Substitutions in a nanobody against a Bacillota tetraphosphatase

The target was the symmetrical bis(5'-nucleosyl)-tetraphosphatase from Bacillota, possibly a single domain of it.

Target sequence: MNLETLKSQVKQQLPSKRYNHTLGVVATSEQLAKRYNASVESAQIAALLHDIAKYLPNDLLKEKLESAKETDYLNYSPLVWHAPVGAIVAKETYQIKDSDILNAIKYHTTGKAAMTTLEKIVFLADYIEPNRTQPGVEEIRELATKDLDVAVAQTLANTVAYLSSKGKGDIHPDTLAAYEYYRQYL

The binder was a nanobody of 120 residues, numbered here sequentially and not by an antibody scheme.

Starting sequence: QVQLQESGGGLVQAGGSLRLSCAASGSLSSFLYVGWYRQAPGKEREQVAGITRGGLTFYADSVKGRFTISRDNDTVYLQMNSLKPEDTAVYYCAALEDTDEDYGNHMTYWGQGTQVTVSS

The site on the target spanned helix and loop residues from Lys11 to Arg18 and from Lys54 to Lys64, along with Val89, Thr93 and Tyr94. All structures and binding outcomes below were predictions, with no measured affinities behind them. Each round was built on and compared with the parent, the best design up to that point.

The first round put tyrosine in place of Thr52, a CDR2 residue that hydrogen-bonded to target Gln13. Predicted affinity decreased sharply. No reliable pose emerged, perhaps because a large ring could not fit where the small threonine had sat.

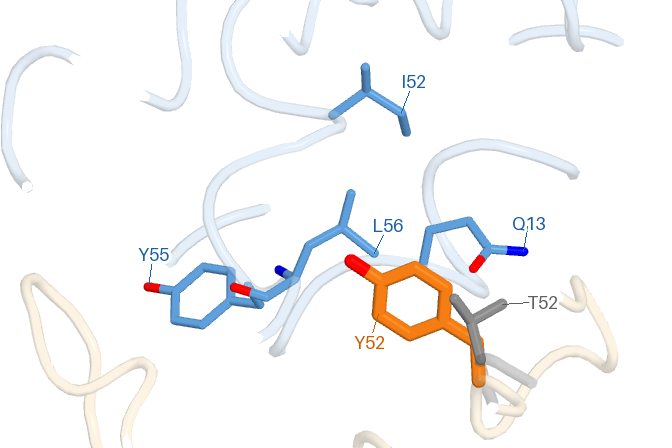
Tyrosine in place of binder Thr52 near target Gln13, Ile52, Tyr55 and Leu56, with the old side chain gray, the new one orange and target residues blue. Each close-up shows one of several predicted models, with close polar atoms joined by dashes; only those that persist from model to model count as bonds in the text.

Next came isoleucine in place of the binder's Leu56, which rested against target Gln13, Thr93 and Tyr94 from CDR2. Computed binding went up, and this design became the parent. Isoleucine touched the same three residues, so the contacts did not explain the gain, though its branching near the backbone may have suited the surface better.

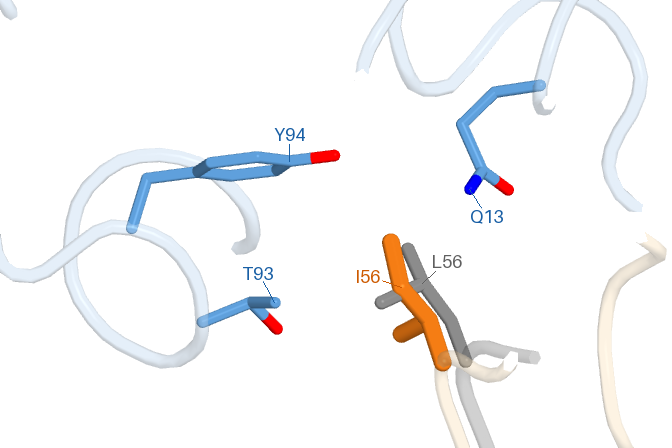
Isoleucine in place of binder Leu56, with target Gln13, Thr93 and Tyr94.

Round three tried serine in place of CDR2 Arg53, which hydrogen-bonded to the target backbone at Gln12 and Leu14. The substitution was expected to reduce affinity. Serine kept only the Gln12 bond, probably lacking the reach for both. A new backbone bond from binder Gly54 to target Gln13, and packing of binder Phe58 on target Val89, apparently did not compensate.

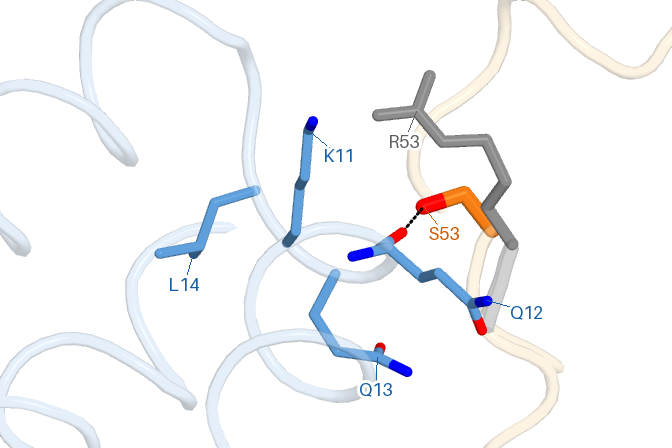
Serine in place of binder Arg53, with target Lys11, Gln12, Gln13 and Leu14.

In round four, leucine stood in place of Phe58, whose ring extended from CDR2 onto target Leu56, Leu60 and Lys64. Computed binding went down steeply. Leucine reached the two leucines but not the lysine, and hydrogen bonds from binder Tyr37 to target Asp59 and binder Arg53 to target Leu14 disappeared. Binder Asp61 gained a bond to target Ser67, while the like-charged Lys64 residues of the two chains drew close. This suggested that the nanobody had shifted without the ring.

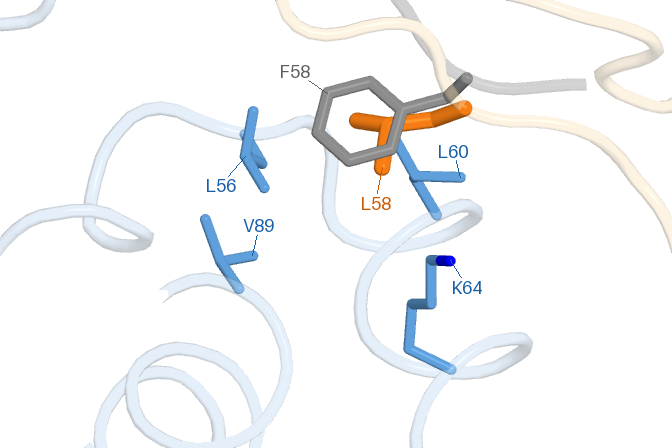
Leucine in place of binder Phe58, with target Leu56, Leu60, Lys64 and Val89.

Round five placed tyrosine at Gly54, a CDR2 position that only grazed target Gln12 and Gln13. A large decrease in predicted affinity followed. The ring lay against target Gln9 and Gln12, and binder Thr52 packed on target Gln13, but binder Arg53 lost its bond to target Leu14. The added bulk may have displaced the loop.

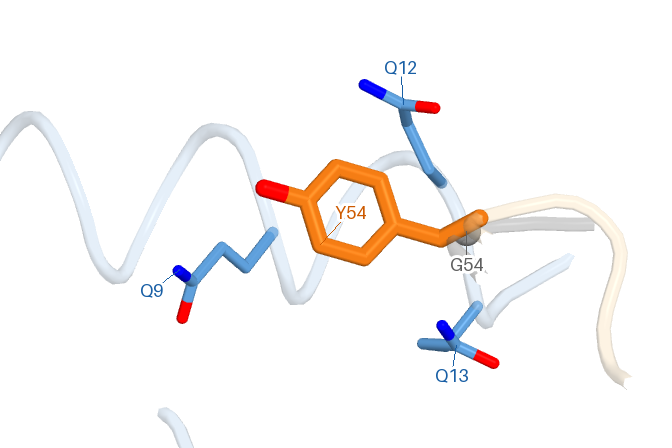
Tyrosine in place of binder Gly54, with target Gln9, Gln12 and Gln13.

Round six combined tryptophan in place of CDR1 Tyr33 with threonine in place of CDR2 Ile56. The tyrosine had covered target Leu56, Pro57 and Leu60, and the isoleucine had met target Gln13, Thr93 and Tyr94. Together they were expected to reduce affinity greatly, and the complex could not be modelled with confidence. Either the larger ring or the more polar threonine could have been responsible.

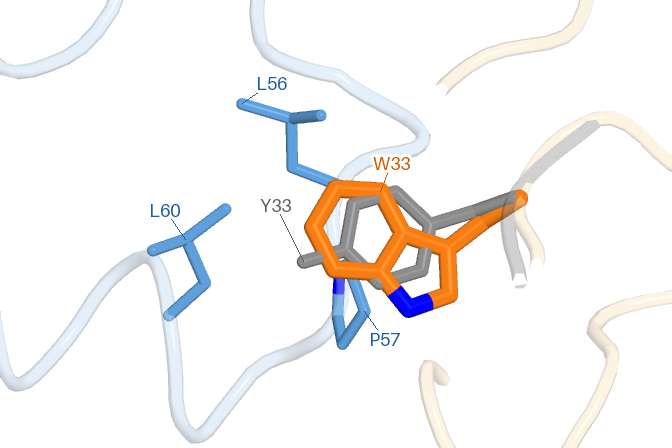
Tryptophan in place of binder Tyr33, with target Leu56, Pro57 and Leu60.

Round seven used arginine in place of Tyr33, over the same target Leu56, Pro57 and Leu60. Computed binding went far down, with no dependable pose. A flexible, charged side chain was probably a poor cover for this nonpolar patch.

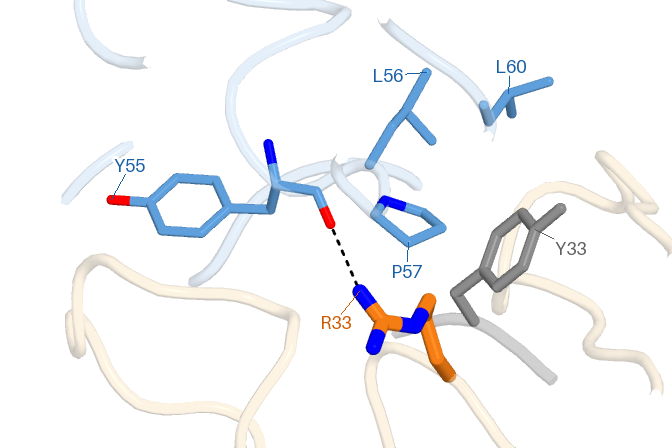
Arginine in place of binder Tyr33, with target Tyr55, Leu56, Pro57 and Leu60.

Round eight introduced isoleucine in place of Leu96, a CDR3 residue in faint contact with target Tyr55. Predicted affinity increased, and the substitution joined Ile56 in the parent. The new side chain packed against target Pro57, suggesting that moving a branch had brought nonpolar surface within reach of the proline ring.

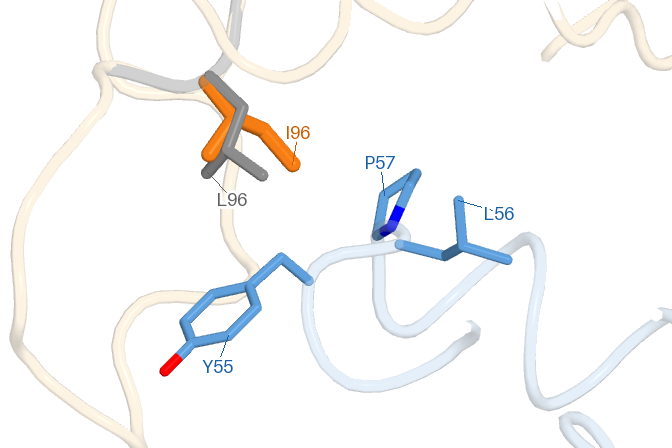
Isoleucine in place of binder Leu96, with target Tyr55, Leu56 and Pro57.

In round nine, tyrosine went in place of CDR3 Asp100, which lay against target Lys17 and hydrogen-bonded to its backbone. Computed binding went down. Tyrosine gave up both interactions and merely brushed target Pro15, so its ring seemed to find little to pack on.

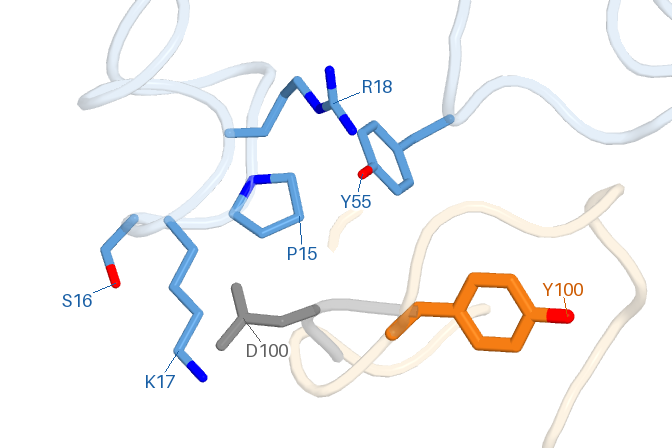
Tyrosine in place of binder Asp100, with target Pro15, Ser16, Lys17, Arg18 and Tyr55.

Round ten tested glutamine in place of the same Asp100, the partner of target Lys17. Predicted affinity was essentially unchanged, and the parent was retained. Glutamine made only light contact with target Pro15, Ser16 and Lys17. The backbone bond thus looked dispensable, and tyrosine's cost more likely came from its bulk or aromatic character.

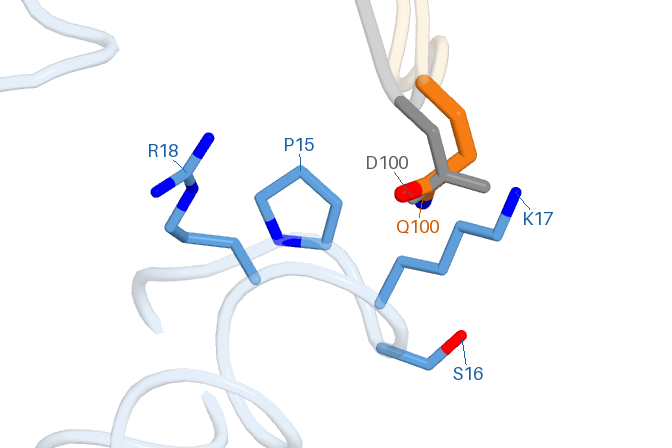
Glutamine in place of binder Asp100, with target Pro15, Ser16, Lys17 and Arg18.

Round eleven put methionine in place of Phe58, the ring on target Leu56, Leu60 and Lys64. This was expected to reduce affinity substantially. Methionine reached all three, yet binder Arg53 lost its bond to target Leu14, and binder Asp100 its packing on target Lys17. A flexible chain apparently could not position the binder as the rigid ring had.

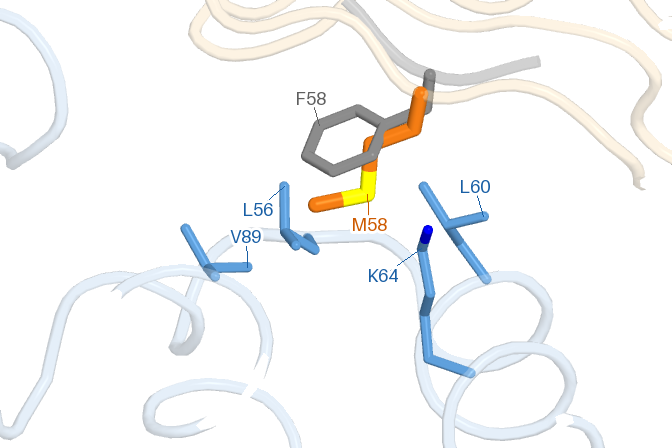
Methionine in place of binder Phe58, with target Leu56, Leu60, Lys64 and Val89.

For round twelve, asparagine was set in place of Tyr33, which packed against target Leu56, Pro57 and Leu60. Predicted affinity decreased markedly, and the binder's placement was uncertain. A short polar amide presumably left much of that hydrophobic surface uncovered.

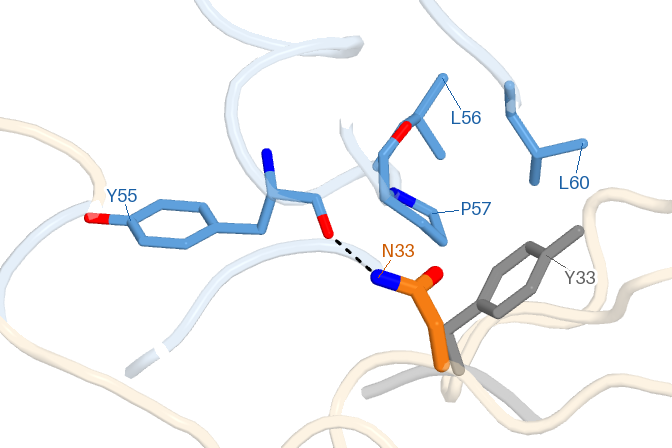
Asparagine in place of binder Tyr33, with target Tyr55, Leu56, Pro57 and Leu60.

Round thirteen paired valine in place of CDR2 Ile56 with glutamate in place of CDR3 His106. The isoleucine had contacted target Gln13, Thr93 and Tyr94, while the histidine had scarcely reached target Asn58. Computed binding went up, and both substitutions were carried forward. Valine packed only on target Thr93, and glutamate hydrogen-bonded to target Asn58. Binder Asp100 also settled against target Ser16, and binder Asn105 against target Asn58. Closer CDR3 contact may have helped, but neither substitution was tested alone.

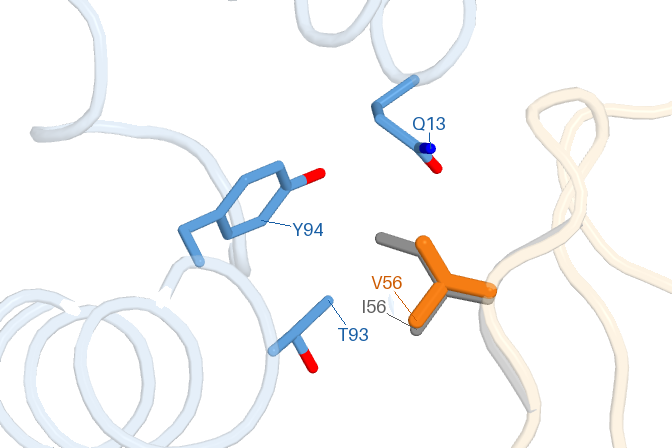
Valine in place of binder Ile56, with target Gln13, Thr93 and Tyr94.

Round fourteen tried threonine in place of Phe58, which by then touched target Val89 as well as Leu56, Leu60 and Lys64. Computed binding went down heavily, and no trustworthy pose was found. Threonine was probably too small and polar to span this patch, where even leucine and methionine had fallen short.

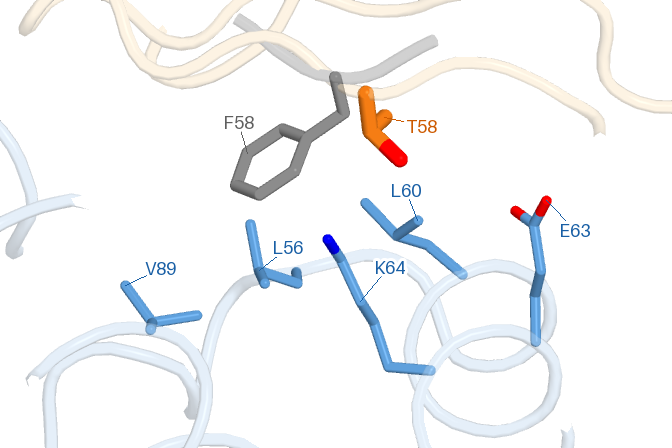
Threonine in place of binder Phe58, with target Leu56, Leu60, Glu63, Lys64 and Val89.

In round fifteen, tyrosine stood in place of Arg53, with its bonds to the target backbone at Gln12 and Leu14. Predicted affinity decreased severely, leaving the pose unresolved. Like serine, tyrosine probably could not replace arginine's multiple hydrogen-bond donors, and its stiff ring may also have crowded the site.

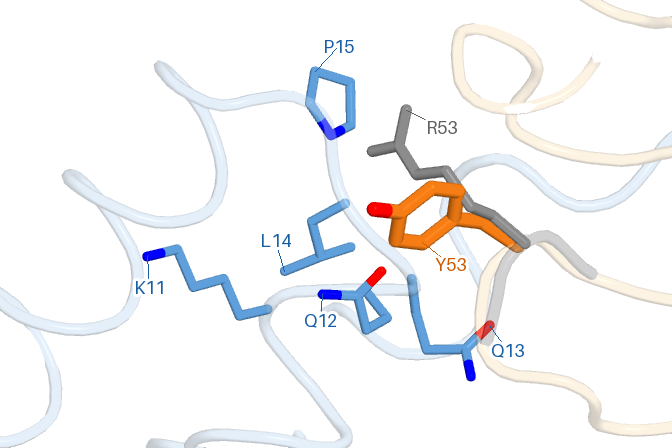
Tyrosine in place of binder Arg53, shown in the parent's pose with target Lys11, Gln12, Gln13, Leu14 and Pro15.

Round sixteen put threonine in place of CDR3 Asn105. The asparagine bonded to the target backbone at Lys54 and Leu56, packed on target Asn58 and shared a backbone-to-backbone bond with it. Computed binding held about level, so the parent stayed. Threonine kept the bonds to Lys54 and Asn58, lost the one to Leu56 and packed on target Tyr55 instead of Asn58. Binder Asp100 also lost its hold on target Ser16. The new packing may have offset these losses.

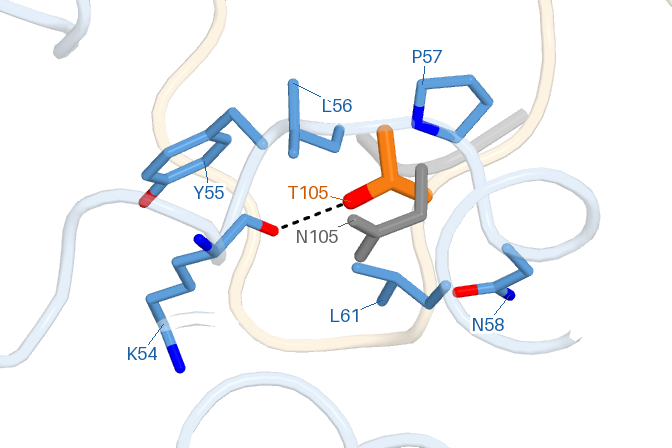
Threonine in place of binder Asn105, with target Lys54, Tyr55, Leu56, Pro57, Asn58 and Leu61.

Round seventeen placed aspartate at CDR3 Glu101, which only skimmed target Pro15 and Tyr55. It was expected to leave affinity much the same and was not kept. Aspartate made no lasting target contact. Binder Asn105 moved its packing from target Asn58 to Tyr55 and exchanged its backbone-to-backbone bond with Asn58 for another hydrogen bond to that residue. Position 101 seemed peripheral.

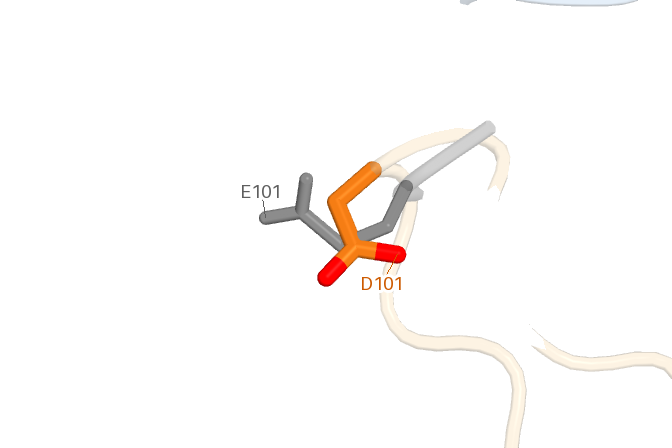
Aspartate in place of binder Glu101, with no target residue close enough to draw.

The best design overall came from round thirteen and differed from the start by Val56, Ile96 and Glu106. Its predicted affinity was far higher than the starting design's, and its interface was modelled with confidence.

Final sequence: QVQLQESGGGLVQAGGSLRLSCAASGSLSSFLYVGWYRQAPGKEREQVAGITRGGVTFYADSVKGRFTISRDNDTVYLQMNSLKPEDTAVYYCAAIEDTDEDYGNEMTYWGQGTQVTVSS

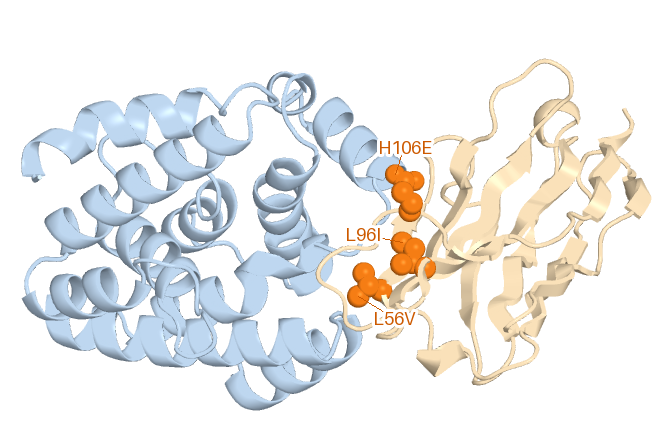
The final complex, with the target pale blue, the binder pale orange and side chains that differ from the start as orange spheres.

The predictions favored two aromatic anchors on the binder, Tyr33 over target Leu56, Pro57 and Leu60, and Phe58 over target Leu56, Leu60, Lys64 and Val89. In CDR2 they favored a small Thr52 bonding to target Gln13, Arg53 reaching the target backbone at Gln12 and Leu14, and glycine at 54. Branched nonpolar residues suited binder position 56, against target Thr93, and position 96, against target Pro57. Glu106, bonding to target Asn58, was favored in combination with Val56.

Several other contacts supported the modelled interface but were never varied. Binder Tyr37 and Gln47 bonded to target Asp59, binder Asp102 formed a salt bridge with target Arg18, binder Leu32 and Asp98 lay on target Pro15, and binder Met107 lay on target Pro57. Binder positions 100, 101 and 105 tolerated the modest polar exchanges tried. The predictions argued against replacing either aromatic anchor with a nonaromatic side chain, shortening Arg53 to serine, or putting a bulky tyrosine at binder position 52, 53, 54 or 100.